Improving a nanobody step by step against an HPr kinase/phosphorylase domain

The starting design is a nanobody, a single small antibody domain that meets its target mainly through three loops, CDR1, CDR2 and CDR3. The target is the N-terminal domain of an HPr(Ser) kinase/phosphorylase from a Clostridiales bacterium. Each design below carries one or two mutations and is compared with the running best. Every structure and every binding effect described here is computed, and none has been measured. Residues are numbered sequentially along each chain.

Target sequence: MTVNKAINSLSLEIINLTDGDRNIDGGYTGDLLSWVMGKAFYGDAWITIMSNVNILAVSSLLDFSCIILAENVEISDELKAMAAQKGINLLRSEKSSYTLCTELGKLL
Starting nanobody sequence: QVQLQESGGGLVQAGGSLRLSCAASGSSLSRSRAGWYRQAPGKEREFVAAIFGGDGTLYADSVKGRFTISRDNAKNTVYLQMNSLKPEDTAVYYCAVRVRGLPLYDYWGQGTQVTVSS

In silico complex, binder last:
């Protein structure tokens, strides 16, 4: 399962796409950075409603396959630019975190 | 079951170096989160260093620039290179790992003693 396949299957909006061929090794959902850093794994797709720039630092540290922003949360121009600068696959959906987890889980 | 065995501890003079090893059996450390913690007598266990599956690392402020965590996937082992050791680094050092596909809690080693004399 690649990021490109997840985009197509889940109808994800592309905010920044640097490596669509990146493999998705698993998934994680969480909205508390300390928990994400302690629990998530390399190559996870991270489903979250947080849209501040700190999510990009955490993604770089853990090397997530992508970030999927749930519930159509607002995205600043700064976040988008920084995702491009850091080479992070940043995606968005209008679906809830629960729905995204359920649908992504069926694909993995 | 993951089993962890620390080694490489011992007595060393201040300014010296030691390399701790944490060898795992029962599961692969590849792409796992691993870390080192330490506990001095009469103190609570404290974080020292962590390495993530993508080779990102974190260090406690007290050890930055002196300690380096690394991983050798072929040997299924995590290392802590400790340079410029100080008497305040004296503690029992524990490794802990979290492994994808197993219950989400840390597996701990039994610890190895590091004693730094002045």
């Amino acid at each position: 399962m690649t990021v490109n396949k997840a985009i197509n299957s889940l109808s994800l909006e592309i905010i920044n796409l640097t490596d669509g061929d990146r493999n998705i090794d698993g998934g994680y959902t969480g909205d508390l950075l300390s928990w994400v850093m302690g629990k998530a794994f390399y190559g996870d797709a991270w489903i979250t409603i947080m849209s501040n720039v700190n999510i990009l630092a955490v993604s770089s540290l853990l090397d997530f396959s992508c970030i999927i922003l749930a519930e159509n949360v607002e995205i600043s121009d700064e976040l988008k630019a920084m995702a491009a600068q850091k080479g992070i696959n940043l995606l968005r959906s209008e679906k809830s975190s629960y729905t995204l987890c359920t649908e992504l889980g069926k694909l993995l | 079951q993951v089993q962890l065995q620390e080694s490489g501890g011992g007595l060393v003079q201040a300014g010296g170096s030691l390399r701790l090893s944490c060898a795992a059996s029962g599961s692969s450390l590849s792409r796992s989160r691993a870390g080192w913690y330490r506990q001095a007598p009469g103190k609570e266990r404290e974080f020292v260093a962590a390495i993530f599956g993508g080779d990102g690392t974190l260090y406690a402020d007290s050890v930055k620039g002196r300690f380096t965590i690394s991983r050798d996937n072929a040997k299924n082992t995590v290392y802590l290179q400790m340079n410029s050791l100080k008497p305040e680094d004296t503690a029992v050092y524990y490794c802990a790992v979290r492994v994808r596909g197993l219950p989400l809690y840390d597996y701990w080693g039994q610890g190895t003693q590091v004693t730094v004399s002045s």

The starting nanobody sits across a helix end and neighboring loops of the target. In CDR1, R31 forms a salt bridge with the target's D25 and packs against Y42. In CDR2, F52 rests on the target's L61 and L62. CDR3 supplies the rest: R98 hydrogen-bonds to the backbone of G38 and packs on F41, though its positive charge lies close to K39; R100 pairs with D44, hydrogen-bonds to the backbone of Y42 and packs on F41; L104 also packs on F41.

The first design combines R31G in CDR1 with F52Y in CDR2. R31 holds the salt bridge to the target's D25, and F52 covers L61 and L62. Together, the mutations are expected to enhance affinity, and this design becomes the running best. G31 only grazes Y42, while Y52 keeps the leucine contacts, adds packing on M37 and hydrogen-bonds to its backbone. Tyrosine's polar hydroxyl on an aromatic ring probably suits this mixed surface, but the pair alone cannot divide the credit.

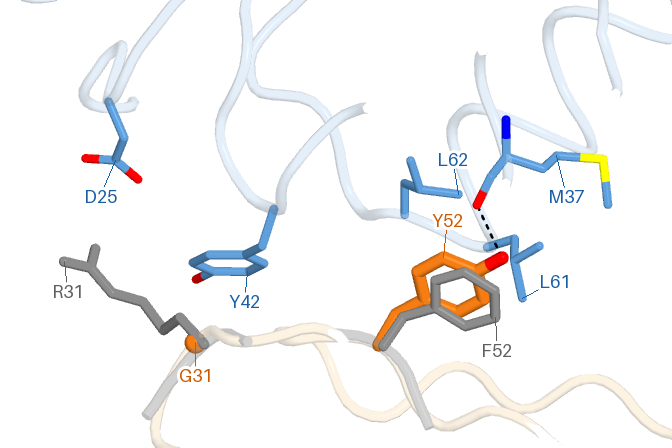
R31G and F52Y (old side chains gray, new ones orange) near the target's D25, M37, Y42, L61 and L62 (blue). Only one of the repeated predictions is pictured each time, with dashes for its possible hydrogen bonds; the text counts only contacts that most of the models share.

The next design carries G31S and V99A. G31 in CDR1 makes slight contact with the target's Y42, and V99 in CDR3 makes slight contact with F41. The predicted effect is negative, so the running best stays. S31 and A99 touch the same residues just as lightly, so the contacts do not explain the drop.

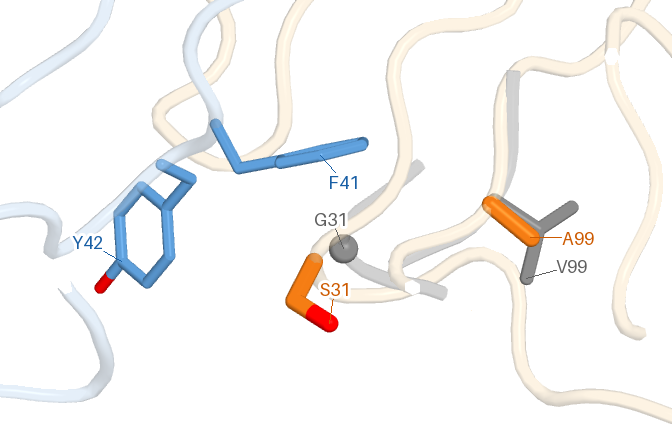
G31S and V99A beside the target's F41 and Y42.

S32N changes a CDR1 residue that has no steady contact with the target. Predicted binding is improved, and N32 is carried forward. The new side chain lightly touches the target's F41, while the binder's L104 loses its packing there. Asparagine's larger polar side chain may help by reaching the target, though the contacts leave the gain only partly explained.

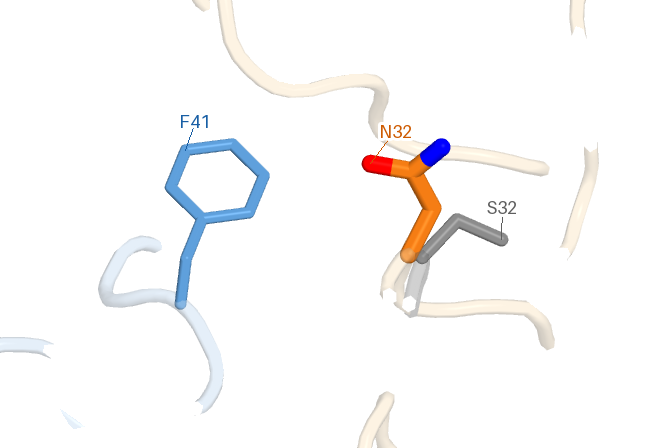
S32N beside the target's F41.

G31R puts arginine back in CDR1, where G31 merely brushes the target's Y42. This is computed to be unfavorable, and G31 stays in the running best. R31 does recover its salt bridge with D25 and its packing on Y42, but the binder's R33, also in CDR1, no longer packs on the target's G38. A bulky charged side chain here may cost more than its salt bridge returns.

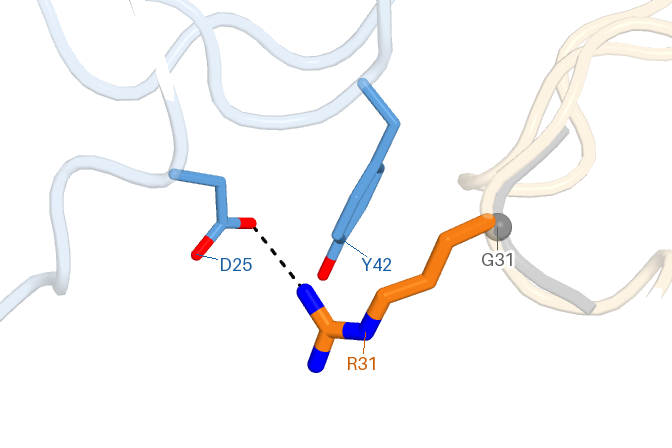
G31R near the target's D25 and Y42.

V99Q places a longer, polar side chain in CDR3, where V99 has only light contact with the target's F41. Predicted binding is reduced, and the running best is unchanged. Q99 touches F41 no more firmly, while R33 loses both its hydrogen bond to the backbone of M37 and its packing on G38. Losing those neighboring contacts is a plausible reason.

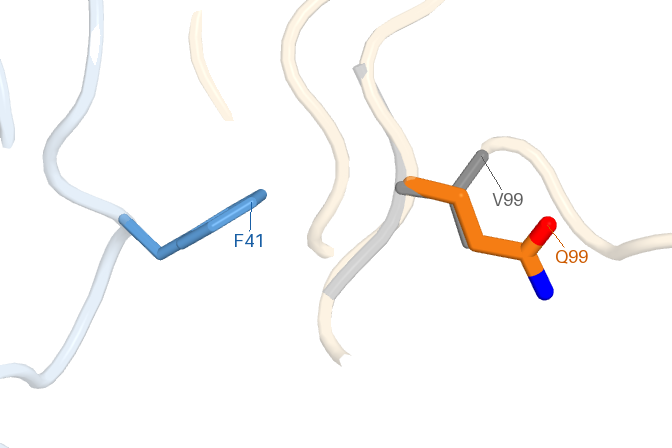
V99Q beside the target's F41.

G54I and G56V both add branched side chains to CDR2. G54 lies lightly against the target's Y42 and D63, and G56 against L61. The pair is expected to reduce affinity strongly, and both glycines remain. The model gives no reliable placement for this variant, so its contacts cannot be read. Added bulk where glycine fits closely is a likely problem, but the two mutations are not separated.

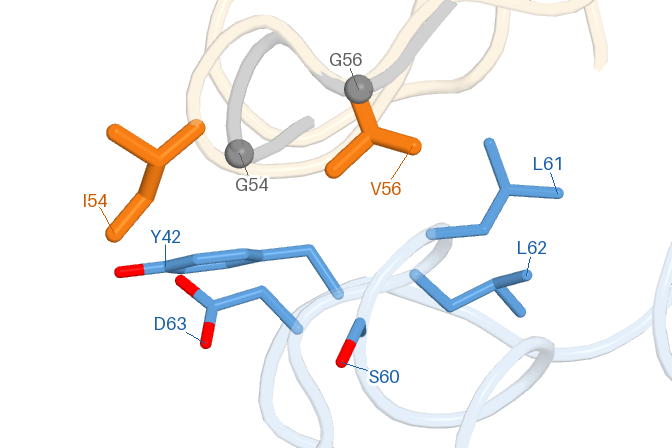
G54I and G56V, laid onto the earlier design's pose, near the target's Y42, S60, L61, L62 and D63.

Y52F removes only the hydroxyl from Y52, which hydrogen-bonds to the backbone of the target's M37 and packs on M37, L61 and L62. The predicted effect is strongly negative, and Y52 stays. F52 still covers both leucines but loses its contacts with M37, and R33's hydrogen bond to the same backbone disappears too. The missing polar group is the likely cause, which suggests that F52Y contributed to the first design's gain.

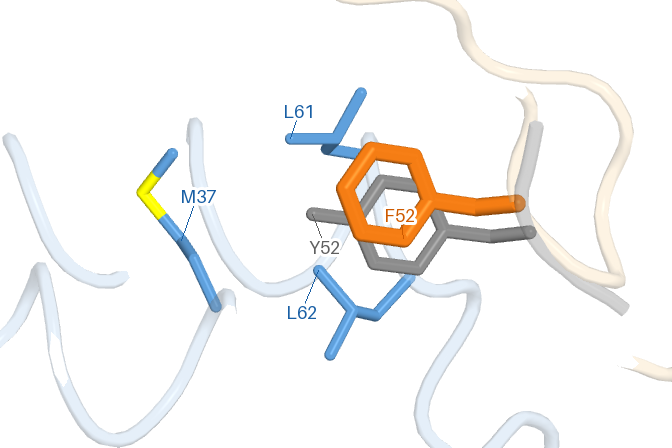
Y52F near the target's M37, L61 and L62.

L104I swaps one greasy CDR3 side chain for another of the same size but different branching. L104 has only a faint contact with the target's K39. The mutation is computed to be unfavorable and is not kept. I104 has no steady contact, and R98's hydrogen bond moves from the backbone of G38 to that of K39. These small shifts do not clearly account for the result.

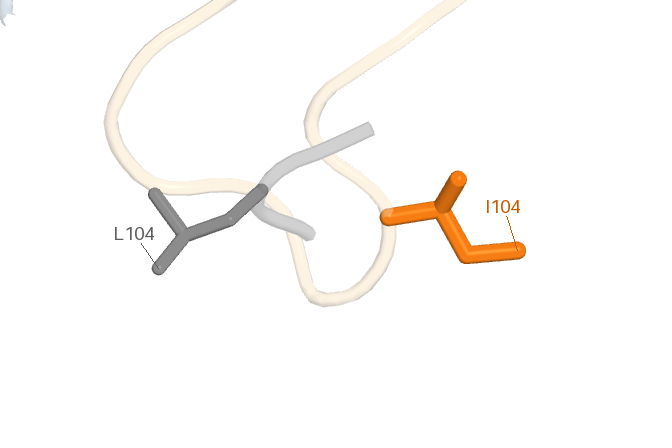
L104I, with the old binder laid onto the new pose; no target residue is close enough to be drawn.

N32S and R98F come together. N32 grazes the target's F41, while R98 hydrogen-bonds to the backbone of G38 and packs on K39 and F41. Predicted binding is greatly reduced, and neither mutation is carried forward. S32 makes no steady contact; F98 keeps F41 but loses K39 and the hydrogen bond, and R33's bond shifts from M37's backbone to G38's. Phenylalanine cannot replace arginine's polar contacts, a probable part of the loss, though N32S may share in it.

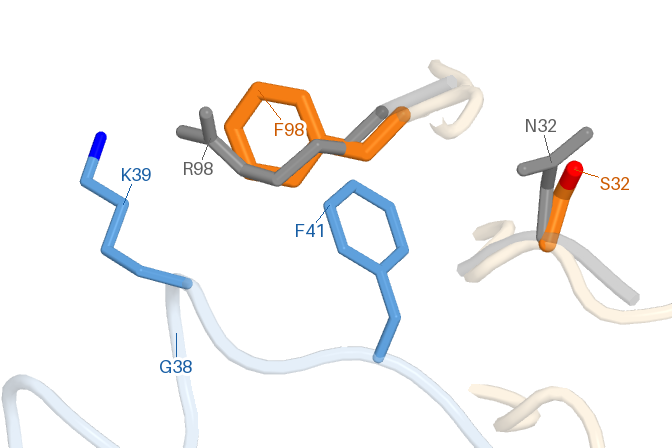
N32S and R98F near the target's G38, K39 and F41.

V99M and R100Y alter neighboring parts of CDR3. V99 skims the target's F41, whereas R100 does far more: it forms a salt bridge with D44, hydrogen-bonds to the backbone of Y42 and packs on D25 and F41. The pair is expected to reduce affinity sharply, so the running best stands. No trustworthy pose emerges. Tyrosine lacks the positive charge that pairs with D44, a likely reason, but V99M may also matter.

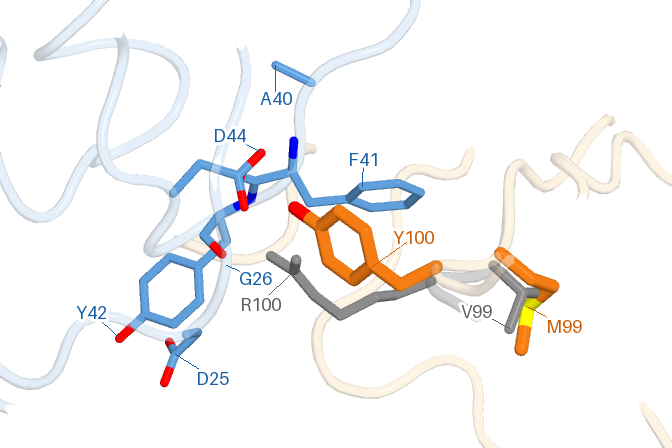
V99M and R100Y, laid onto the earlier design's pose, near the target's D25, G26, A40, F41, Y42 and D44.

Y52P replaces the CDR2 tyrosine that binds the backbone of the target's M37 and packs on M37, L61 and L62. The predicted effect is strongly negative, and Y52 remains. The pose is too uncertain to list new contacts. Proline has neither an aromatic ring nor a hydroxyl, so it probably cannot do tyrosine's double job.

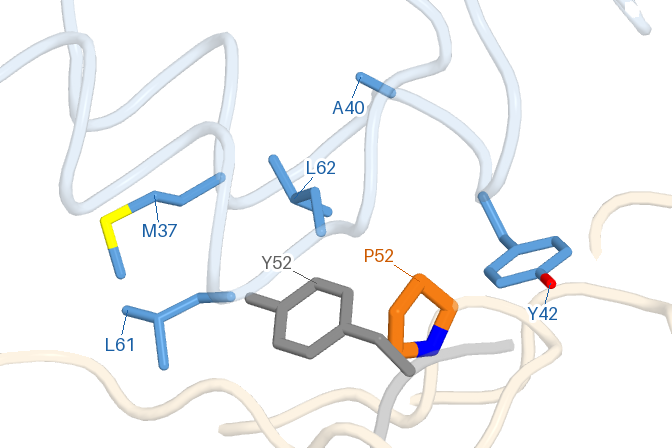
Y52P near the target's M37, A40, Y42, L61 and L62.

R98H puts a smaller side chain in place of R98, which hydrogen-bonds to the backbone of the target's G38 and packs on K39 and F41. Predicted binding is reduced, and arginine is retained. H98 preserves all of those contacts, but R33 loses its own with M37 and G38. Easing the like charge near K39 evidently brings no predicted benefit; the loss at R33 may be part of the reason.

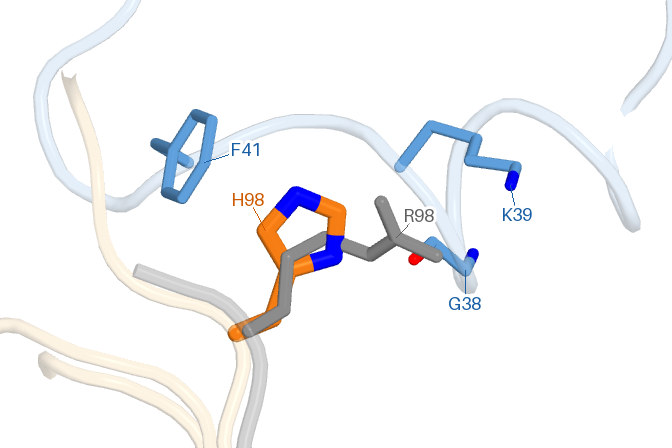
R98H near the target's G38, K39 and F41.

L58N places a polar side chain in CDR2, where L58 packs on the target's M37. This is computed to be highly unfavorable, and L58 stays. The variant has no dependable pose, so its contacts are unknown. Asparagine is a poor substitute for a greasy side chain against M37, which probably explains much of the loss.

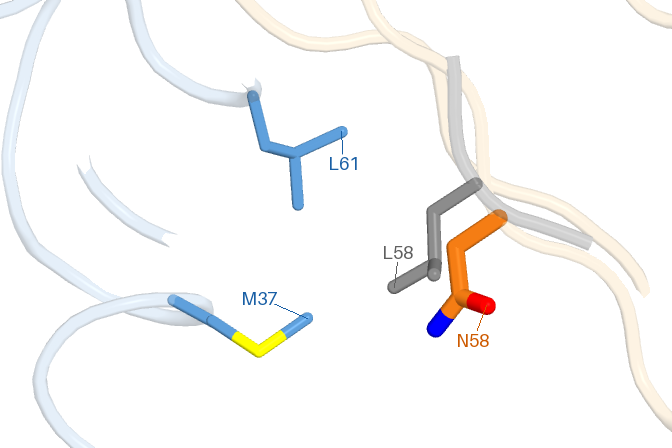
L58N near the target's M37 and L61.

V99Q returns, now joined by L104P. V99 still has only slight contact with the target's F41, and L104 a slight one with K39. Together they are expected to enhance affinity, and both enter the running best. P104 packs on F41, Q99 still only grazes it, and R98's hydrogen bond passes from the backbone of G38 to that of K39. Since V99Q alone is predicted to be harmful, the gain appears to depend on L104P, probably through proline's compact, nonpolar contact with F41.

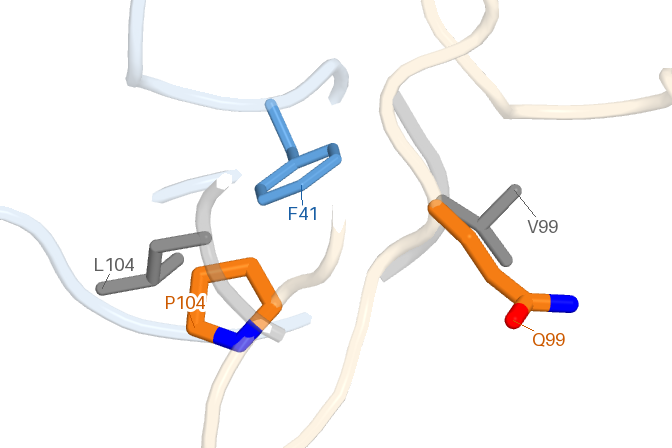
V99Q and L104P beside the target's F41.

Q99G and P104L change the same two CDR3 positions again. Q99 touches the target's F41 lightly, while P104 packs on it. Predicted binding is greatly reduced, and Q99 and P104 stay. G99 still grazes F41, but L104 has no steady contact, and hydrogen bonds from R33 to M37's backbone and from R98 to K39's are gone. Losing P104's nonpolar contact probably contributes, though the pair does not isolate it.

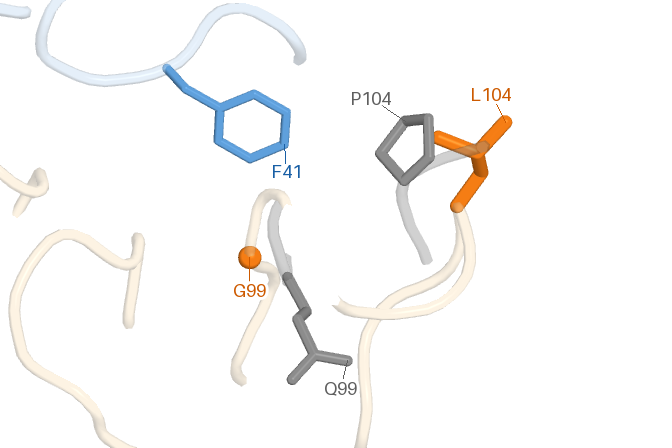
Q99G and P104L beside the target's F41.

R98Q tests a shorter, uncharged side chain. R98 hydrogen-bonds to the backbone of the target's K39 and packs on K39 and F41. The predicted effect is strongly negative, and R98 remains. Q98 keeps the hydrogen bond and F41 but no longer packs on K39; Y52 also loses its packing on M37, and P104 its packing on F41. Glutamine's smaller size is a likely reason for the weaker coverage.

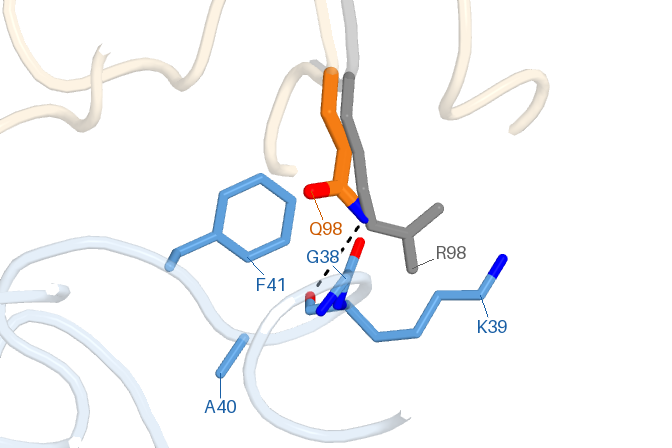
R98Q near the target's G38, K39, A40 and F41.

G56F sets a large aromatic side chain in CDR2, where G56 just touches the target's L61. The mutation is expected to reduce affinity strongly, so glycine stays. The model offers no clear pose. The likeliest explanation is size: phenylalanine needs room that glycine does not.

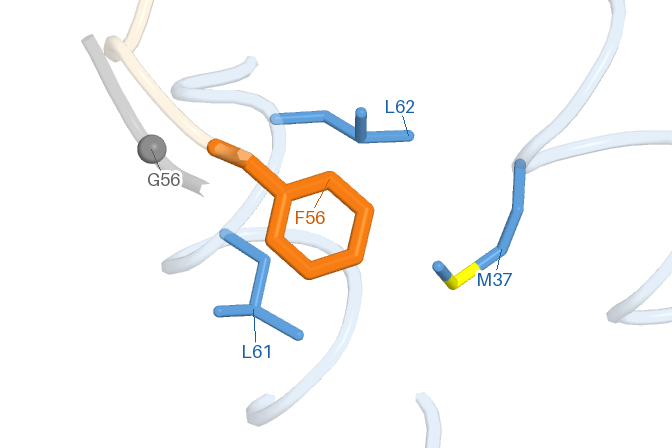
G56F near the target's M37, L61 and L62.

Y52W and G54R join a larger aromatic ring to a long charged side chain in CDR2. Y52 binds M37's backbone and packs on the target's M37, L61 and L62; G54 skims Y42. The pair is computed to be highly unfavorable, leaving the running best in place. Its pose cannot be trusted. Both side chains are bulkier than those they replace, a plausible cause, but their effects cannot be separated.

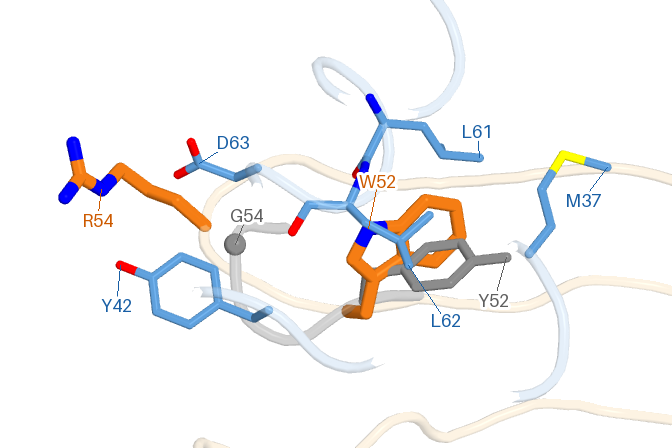
Y52W and G54R, laid onto the earlier design's pose, near the target's M37, Y42, L61, L62 and D63.

The overall best is the design with V99Q and L104P added to R31G, F52Y and S32N. Its predicted binding is greatly improved over the starting nanobody, and its interface is modelled with confidence.

Final nanobody sequence: QVQLQESGGGLVQAGGSLRLSCAASGSSLSGNRAGWYRQAPGKEREFVAAIYGGDGTLYADSVKGRFTISRDNAKNTVYLQMNSLKPEDTAVYYCAVRQRGLPPYDYWGQGTQVTVSS

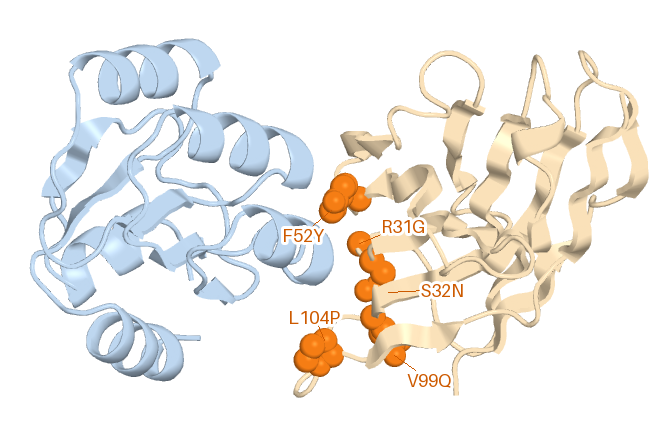
The whole final complex, with the target pale blue, the binder pale orange and the side chains that differ from the start shown as orange spheres.

What the predictions favor for this target is a mix of aromatic, greasy and positively charged side chains, each in a particular place. Position 52 wants tyrosine, which can pack on the target's M37, L61 and L62 while hydrogen-bonding to M37's backbone; phenylalanine and proline are both predicted to be much worse, and tryptophan fares badly alongside G54R. Position 58 favors greasy leucine against M37 over polar asparagine. Position 98 favors arginine despite nearby K39: histidine and glutamine fall short, as does phenylalanine in a paired change. R100 matches the acidic D44 and is best kept, though its only replacement came with V99M. Proline at 104 appears to suit F41, but it was tried only with glutamine at 99, a residue predicted to hurt when L104 is present. In CDR1, glycine at 31 is favored over arginine, showing that an extra salt bridge need not help, and asparagine at 32 is favored over serine. Avoid bulk at 56, and treat it with caution at 54, where it was tested only in pairs.